Researcher: The target is a DUF6894 domain-containing protein from Rhizobium.

Target sequence: MSLYYFHVVGQKSKIEDLEGTDCADLGAATAEAIANARDLMAHAIRQGRDRSSRSIEVRDADGTIVLTVPFRQAISEAE

Starting nanobody: DVQLVESGGGLVQPGGSLRLSCAASESIRSIDVMAWYRQGPGEQRELVAVILGEGNTAYADSVKGRFTISRDNAKNMVYLLMSNLRPEDTAVYYCNRLYSEPWGQGTQVTVSS

Co-folded model of the target and the binder:
Amino acid sequence: MSLYYFHVVGQKSKIEDLEGTDCADLGAATAEAIANARDLMAHAIRQGRDRSSRSIEVRDADGTIVLTVPFRQAISEAE
Amino acid sequence: DVQLVESGGGLVQPGGSLRLSCAASESIRSIDVMAWYRQGPGEQRELVAVILGEGNTAYADSVKGRFTISRDNAKNMVYLLMSNLRPEDTAVYYCNRLYSEPWGQGTQVTVSS
């Protein structure tokens, strides 16, 4: 288990994750980031907003960026 | 339901390089998170690297700076370029979508002098 932080970053804002989440490995952290992005987009859509230009910035306990997940990457294009 | 075939493994000396390939039987979609895993002798399978559809990557600490994951969605291929190989990199390497089954046969990488 390792502690990861899931910050929400946009062009004009950053919402910091101060608590972090213990994840089994990098794969679990990646899945968590994708889930967070989807949840935030769904909430925004219910409010009539498009937040898909934001990203989840995943950092480890040392503060190193380990992955950036653009919100758009968490959803697929229609076929 | 995607079948994945890993290849490119072999025997190399410490400090050497290998490029692993993963061919998918069906289209790799832009939403699919692709990953390389490895399983050493007597060990559990561990995640090595992930790559998102737009190319964002992440690596396990043990391989960061030495391994590069890439993907070519048009060719349904995922790659792992391994550099500066060490004996502890010896393992069967597997490609898959993150948290997906089934697993392919893998490709053996052996780093030994």
């Amino acid at each position: 288990m390792s502690l990861y932080y899931f910050h929400v970053v946009g062009q004009k804002s950053k919402i910091e994750d101060l608590e972090g989440t213990d994840c089994a490995d990098l794969g679990a952290a990646t899945a968590e980031a994708i889930a967070n992005a989807r949840d935030l987009m769904a909430h925004a859509i219910r409010q009539g907003r498009d937040r898909s230009s934001r990203s989840i910035e995943v950092r480890d306990a040392d503060g190193t960026i380990v992955l950036t997940v653009p919100f758009r990457q968490a959803i697929s294009e229609a076929e | 339901d995607v079948q994945l075939v890993e290849s490119g493994g072999g025997l190399v000396q410490p400090g050497g390089s290998l490029r692993l390939s993963c061919a998918a039987s069906e289209s790799i979609r832009s939403i699919d998170v692709m990953a390389w895993y490895r399983q050493g002798p007597g060990e559990q399978r561990e995640l090595v690297a992930v790559i998102l559809g737009e190319g964002n990557t992440a690596y396990a600490d043990s391989v960061k700076g030495r391994f590069t994951i890439s993907r070519d969605n048009a060719k349904n291929m995922v790659y792992l370029l391994m550099s500066n190989l060490r004996p502890e990199d010896t393992a069967v390497y597997y490609c898959n979508r993150l948290y997906s089954e089934p697993w392919g046969q893998g490709t053996q990488v052996t780093v030994s002098s």

Every structure and binding effect we discuss is computed, not measured.

The first round is Leu52→Asn, numbering sequentially along each chain instead of by an antibody scheme. This CDR2 leucine rests against the target's Leu67, Val69 and Gln73. What does the mutation do to the interaction?

Modeller: It is predicted to loosen it greatly, so the starting design remains our reference, the best so far. The variant has no reliable bound position. A polar amide is probably a poor substitute for leucine against the hydrophobic side chains of this target strand.

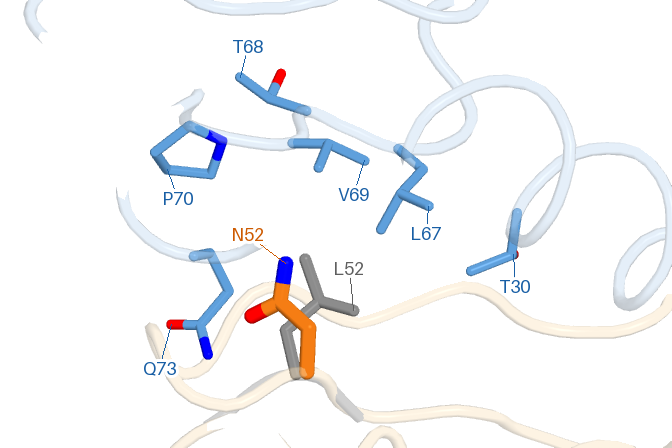
Leu52→Asn overlaid on the reference pose, with the old side chain gray, the new one orange, and target residues including Leu67, Val69 and Gln73 blue. Dashes in these pictures mark polar contacts in a single prediction; the description keeps to bonds found in a majority of the models.

Researcher: Ser30 in CDR1 has a backbone hydrogen bond to the target's Gln73, and Leu98 in CDR3 lies against its Gly27 and Thr30. Does Ser30→Glu + Leu98→Gly make a better binder?

Modeller: No, the prediction is a far worse one, with no dependable picture of the complex. Glycine may leave a gap against the target helix, or the new charge may be unwelcome. The two effects can't be separated.

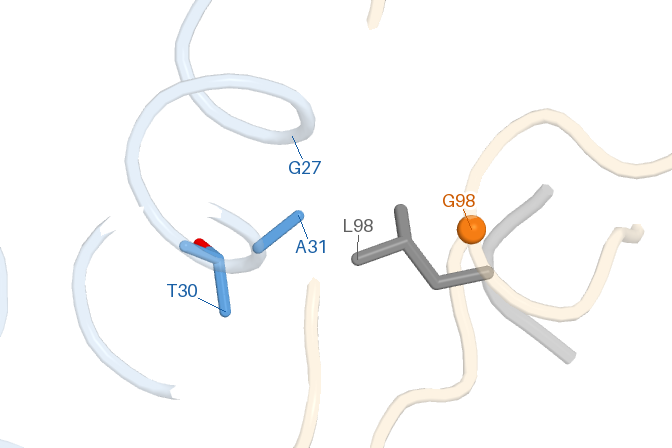
Leu98→Gly beside the target's Gly27, Thr30 and Ala31.

Researcher: Glu54 in CDR2 leans on the target's Gln73 and makes a backbone hydrogen bond to it. Is Glu54→Asp a help, a hindrance or neither?

Modeller: A help to predicted binding, and it becomes the reference. Aspartate keeps both interactions and adds contact with the target's Pro70, although the binder's Asn56 loses its hydrogen bond to the backbone of target Thr68. Since the charge is unchanged, the shorter side chain may simply fit more snugly.

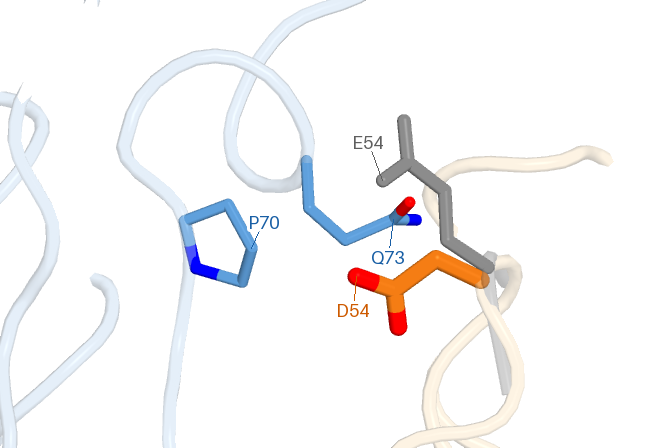
Glu54→Asp with the target's Pro70 and Gln73.

Researcher: In CDR2, Gly53 only grazes the target's Gln73, and Tyr59 its Leu26. Say what Gly53→Asn + Tyr59→Thr does to the interaction.

Modeller: It loosens the modelled interaction and is dropped. Both new residues stay marginal. Elsewhere, the binder's Asp32 gains a salt bridge to target Arg38, and its Leu98 reaches target Ala31. But Ser30 loses its hydrogen bond to the target, and neighbouring Ile31 comes off target Ile75 and Ser76. The loops seem to shift, at a cost the salt bridge doesn't repay.

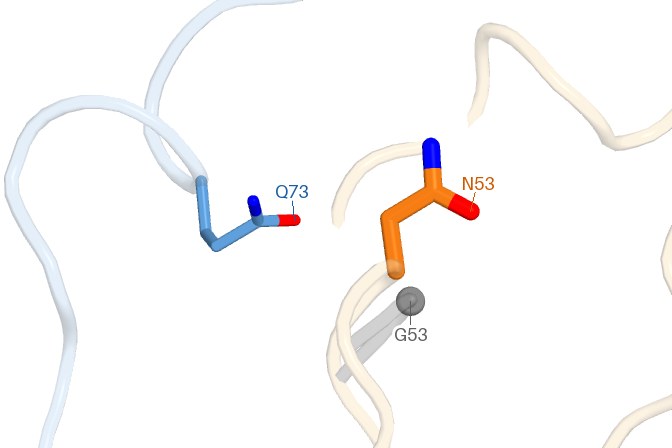
Gly53→Asn near the target's Gln73.

Researcher: Asn56 in CDR2 now just brushes the target's Leu67, Thr68 and Pro70. Does Asn56→Gly improve the binder?

Modeller: No, it is expected to bind worse. Glycine keeps only a faint contact with target Leu67. The binder's Val50 gains contact with target Leu26, and its Gly53 makes a backbone hydrogen bond to target Gln73, but Asp54 stops resting on that glutamine. Asparagine may help hold the loop's shape despite its light contacts.

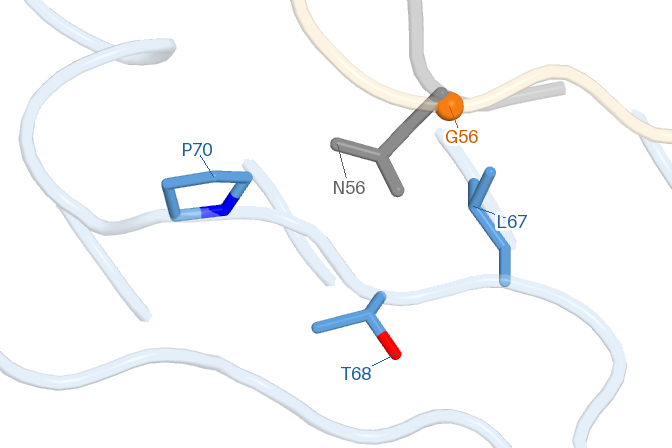
Asn56→Gly alongside the target's Leu67, Thr68 and Pro70.

Researcher: The binder's Leu52 still sits on the target's Leu67, Val69 and Gln73. What is your verdict on Leu52→Pro?

Modeller: A large predicted hindrance, with no trustworthy placement on the target. Proline lacks leucine's reach, restricts the backbone and has no amide hydrogen, so it could both remove packing and distort CDR2.

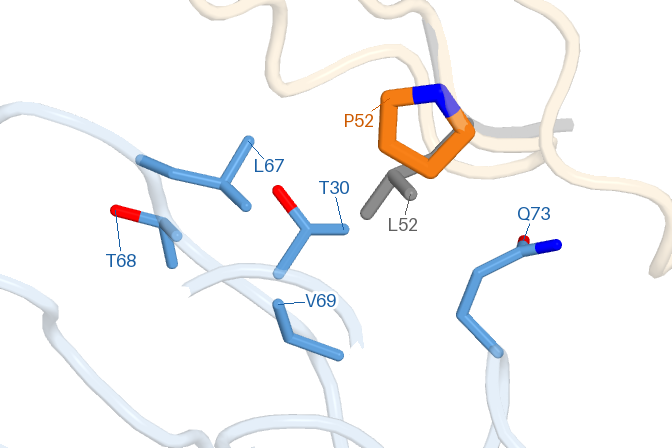
Leu52→Pro superimposed on the reference pose, near the target's Leu67, Val69 and Gln73.

Researcher: Ala58 in CDR2 nestles against the target's Leu26, Val66 and Leu67. How does Ala58→Gly affect the interaction?

Modeller: It tightens the computed interaction and joins Asp54 in the reference. Glycine itself hardly meets those residues, but the binder's Val50 now presses on target Leu26 and Leu67, and its framework Leu47 on target Gly27. The binder's Leu52 gives up its contact with target Leu67. Removing the methyl group plausibly lets the surrounding surface settle closer.

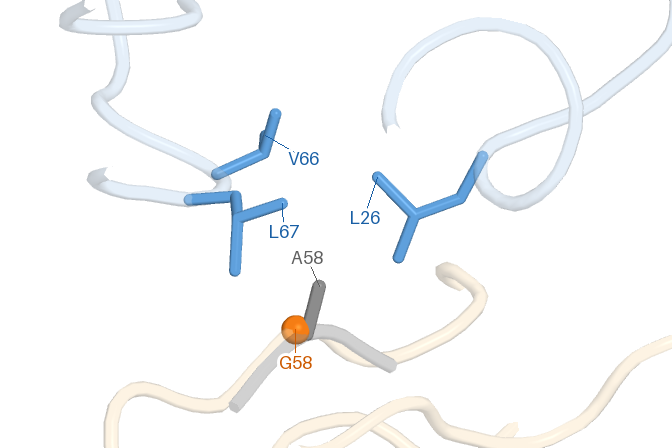
Ala58→Gly facing the target's Leu26, Val66 and Leu67.

Researcher: So Val50 in CDR2 meets the target's Leu26 and Leu67, while Asn56 skims its Leu67, Thr68 and Pro70. Does Val50→Phe + Asn56→Tyr give a better binder?

Modeller: No, a much worse one by prediction, and no convincing complex emerges. Two aromatic rings may be too bulky for such a close approach, though the pair doesn't show how much each matters.

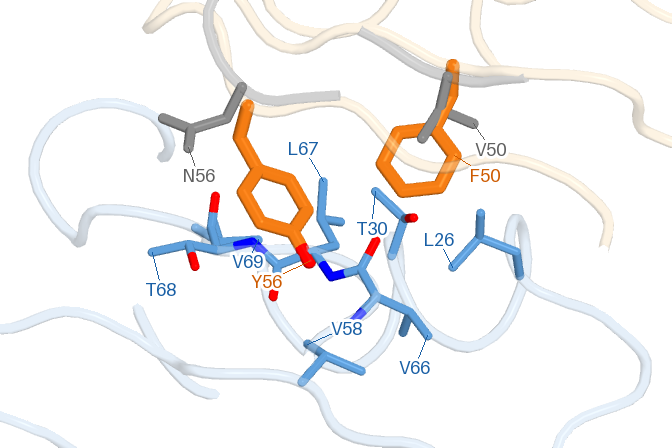
Val50→Phe + Asn56→Tyr laid over the reference pose, with the target's Leu26, Val66, Leu67 and Thr68.

Researcher: The binder's Leu52 now rests on target Val69, and Thr57, also in CDR2, lightly touches target Val66 and Leu67. Does Leu52→Tyr + Thr57→Val help, hinder or do neither?

Modeller: It hinders predicted binding severely, leaving the bound arrangement uncertain. Tyrosine may be too large for leucine's place, in keeping with the earlier sensitivity there, but the valine could contribute too.

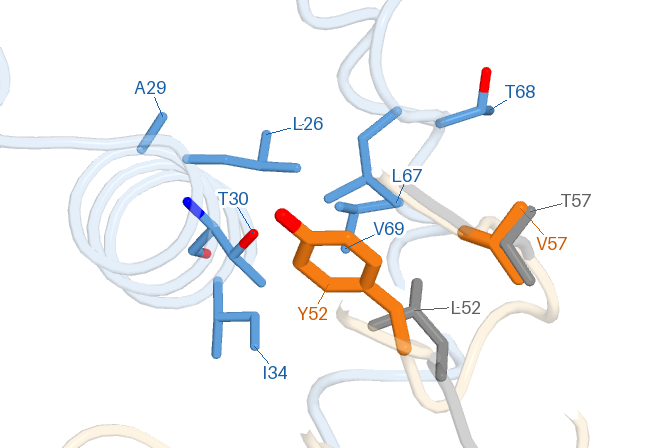
Leu52→Tyr + Thr57→Val overlaid on the reference pose, with the target's Thr30, Leu67, Thr68 and Val69.

Researcher: Ile31 in CDR1 lies against Ile75 and Ser76 in a target loop. Tell me what Ile31→Ser does to the interaction.

Modeller: It weakens it in the prediction, so isoleucine stays. Serine still contacts both residues, while the backbone hydrogen bond to target Gln73 is lost at the binder's Ser30 and gained at its Gly53. A small polar side chain probably covers the target's hydrophobic Ile75 less well.

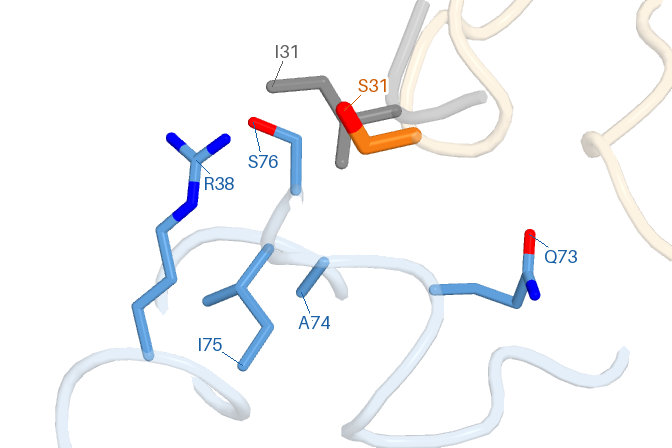
Ile31→Ser with the target's Gln73, Ile75 and Ser76.

Researcher: Leu52→Phe replaces the leucine that contacts the target's Val69. Is that a better binder?

Modeller: No, it is predicted to be far worse, and its contacts can't be assigned with confidence. Phenylalanine is hydrophobic too, so together with asparagine and proline it suggests that this site needs leucine's size and branched shape as well as a nonpolar surface.

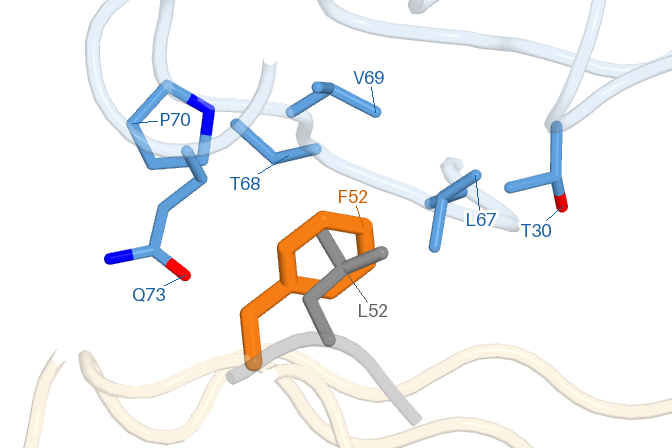
Leu52→Phe beside the target's Leu67, Val69 and Gln73.

Researcher: The binder's Asn56 has only glancing contact with the target's Leu67, Thr68 and Pro70. Could you give me your verdict on Asn56→Trp?

Modeller: A major hindrance to modelled binding, with no well-defined way of docking. Light contact need not mean spare room, and the indole ring probably crowds the target strand or disturbs the binder's own loop.

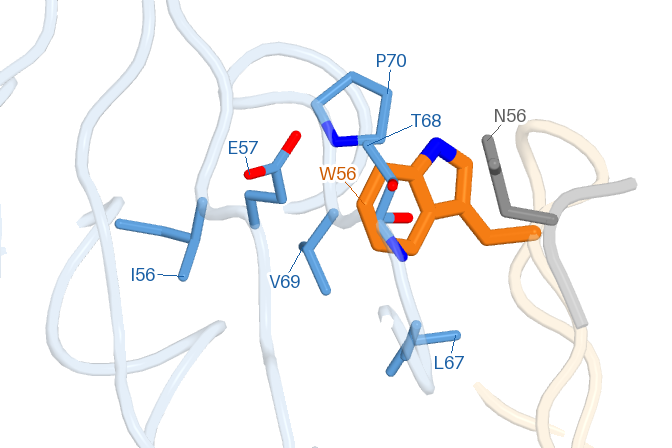
Asn56→Trp superimposed on the reference pose, near the target's Leu67, Thr68 and Pro70.

Researcher: The binder's Thr57 grazes the target's Val66 and Leu67, and Ser100 in CDR3 has no lasting target contact. What does Thr57→Ser + Ser100→Gly do to the interaction?

Modeller: It is predicted to tighten it, and both mutations enter the reference. Ser57 is just as peripheral, and Gly100 makes no steady contact. The binder's Tyr99 even loses its packing against target Gly27, Ala28 and Ala31. The contacts don't explain the gain, and neither mutation can take the credit alone.

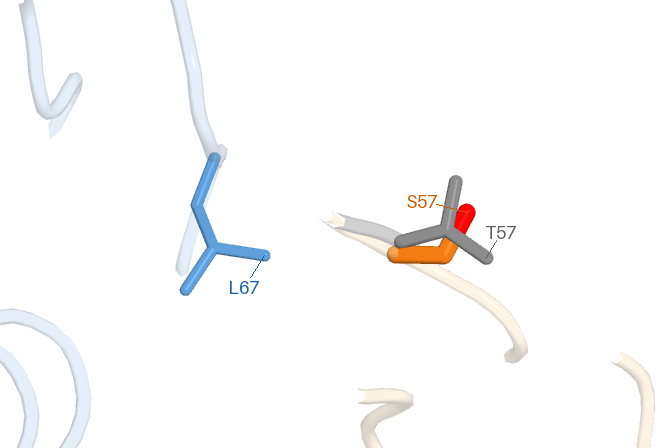
Thr57→Ser next to the target's Leu67.

Researcher: In this reference, the binder's Asn56 sits against the target's Thr68. Does Asn56→Thr make it a better binder?

Modeller: No, the computed binding is far worse. Threonine contacts target Leu67 instead. It is close to asparagine in size but branches next to the backbone, which may alter how the loop lies. With glycine and tryptophan also losing, asparagine's particular shape and amide seem to matter.

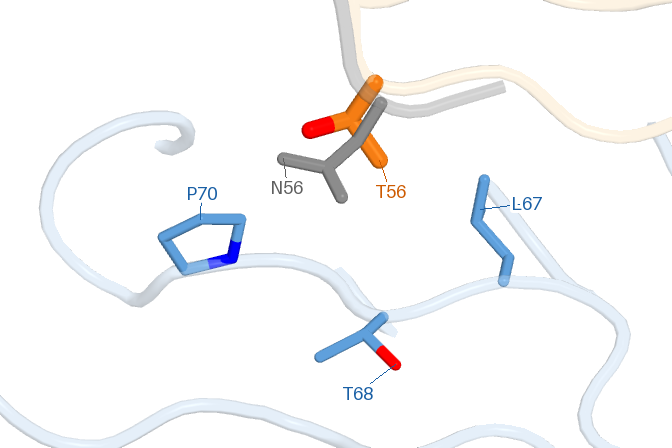
Asn56→Thr with the target's Leu67, Thr68 and Pro70.

Researcher: The binder's Val50 presses on target Leu26 and Leu67, and its Tyr59 brushes target Leu26 and Val66. Is Val50→Pro + Tyr59→Phe a help, a hindrance or neither?

Modeller: A predicted hindrance, so neither is kept. Pro50 holds on to target Leu26 but loses Leu67, while Phe59 makes the same faint contacts as tyrosine. The lost hydrophobic packing is a plausible cause, though the missing hydroxyl can't be ruled out.

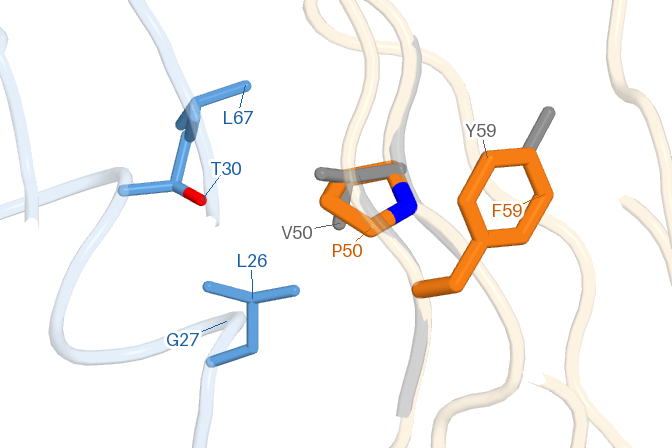
Val50→Pro + Tyr59→Phe near the target's Leu26, Gly27, Thr30 and Leu67.

Researcher: The binder's Gly58 scarcely touches the target's Leu26, Val66 and Leu67. Say what Gly58→Asn does to the interaction.

Modeller: It loosens the predicted interaction a great deal. Yet asparagine contacts target Leu26 and hydrogen-bonds to the backbone of target Val66. The binder's Leu52 also regains target Leu67, and its Asn56 bonds to the backbone of target Thr68 again. Those gains don't account for the loss. Since glycine also beats alanine, a side chain here may hold the surfaces in a less favorable arrangement.

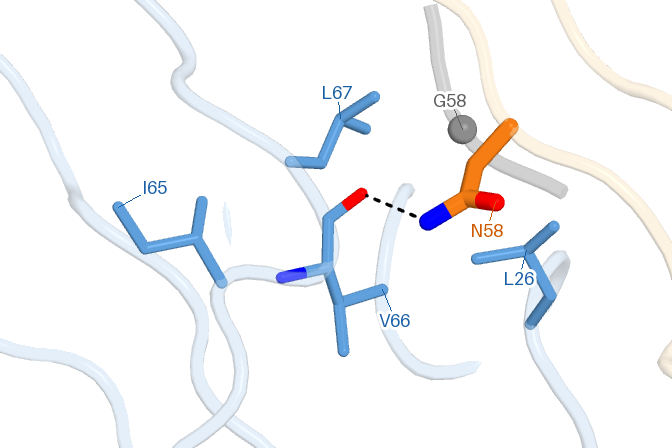
Gly58→Asn facing the target's Leu26, Val66 and Leu67.

Researcher: Which design comes out best overall?

Modeller: The one carrying Glu54→Asp + Thr57→Ser + Ala58→Gly + Ser100→Gly. It is predicted to bind far better than the start, and its interface is modelled with confidence.

Final sequence: DVQLVESGGGLVQPGGSLRLSCAASESIRSIDVMAWYRQGPGEQRELVAVILGDGNSGYADSVKGRFTISRDNAKNMVYLLMSNLRPEDTAVYYCNRLYGEPWGQGTQVTVSS

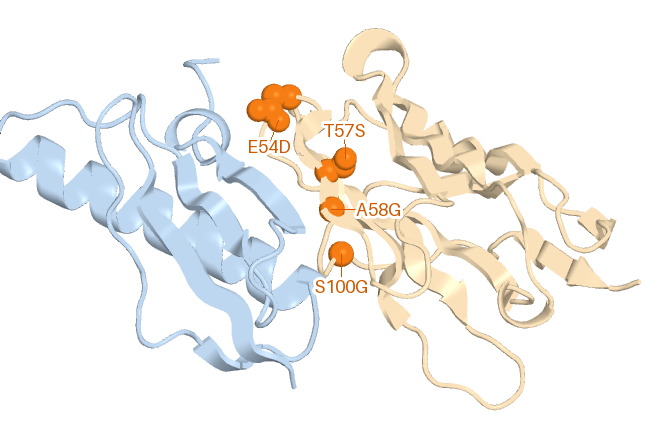
The whole final complex, with the target pale blue, the binder pale orange, and side chains that differ from the start as orange spheres.

Researcher: What does this target want from a binder?

Modeller: The predictions favor medium-sized aliphatic side chains on its nonpolar surface. The binder's Leu47 and Val50 cover target Leu26, with Val50 also on target Leu67, and its Leu52 meets target Val69 and Gln73. In CDR1, Ile31 covers target Ile75 and Ser76, and Val33 meets target Thr30. In CDR3, Leu98 lies on target Gly27 and Thr30.

The modelled hydrogen bonds rely on backbone atoms: the binder's Ser30 and Asp54 make backbone bonds with target Gln73, and its Tyr99 bonds to the backbone of target Ala28. The binder's Asp61 sits near the like-charged target Asp60, a possible repulsion that no round tests.

Along CDR2, the predictions favor compact residues: aspartate over glutamate at 54, asparagine at 56 against target Thr68, and glycine at 58. Ser57 and Gly100 are supported only as a pair. They argue against replacing Leu52 or Asn56, making position 31 small and polar, adding a side chain at 58, and bringing aromatic bulk or proline into the closely fitting face of CDR2.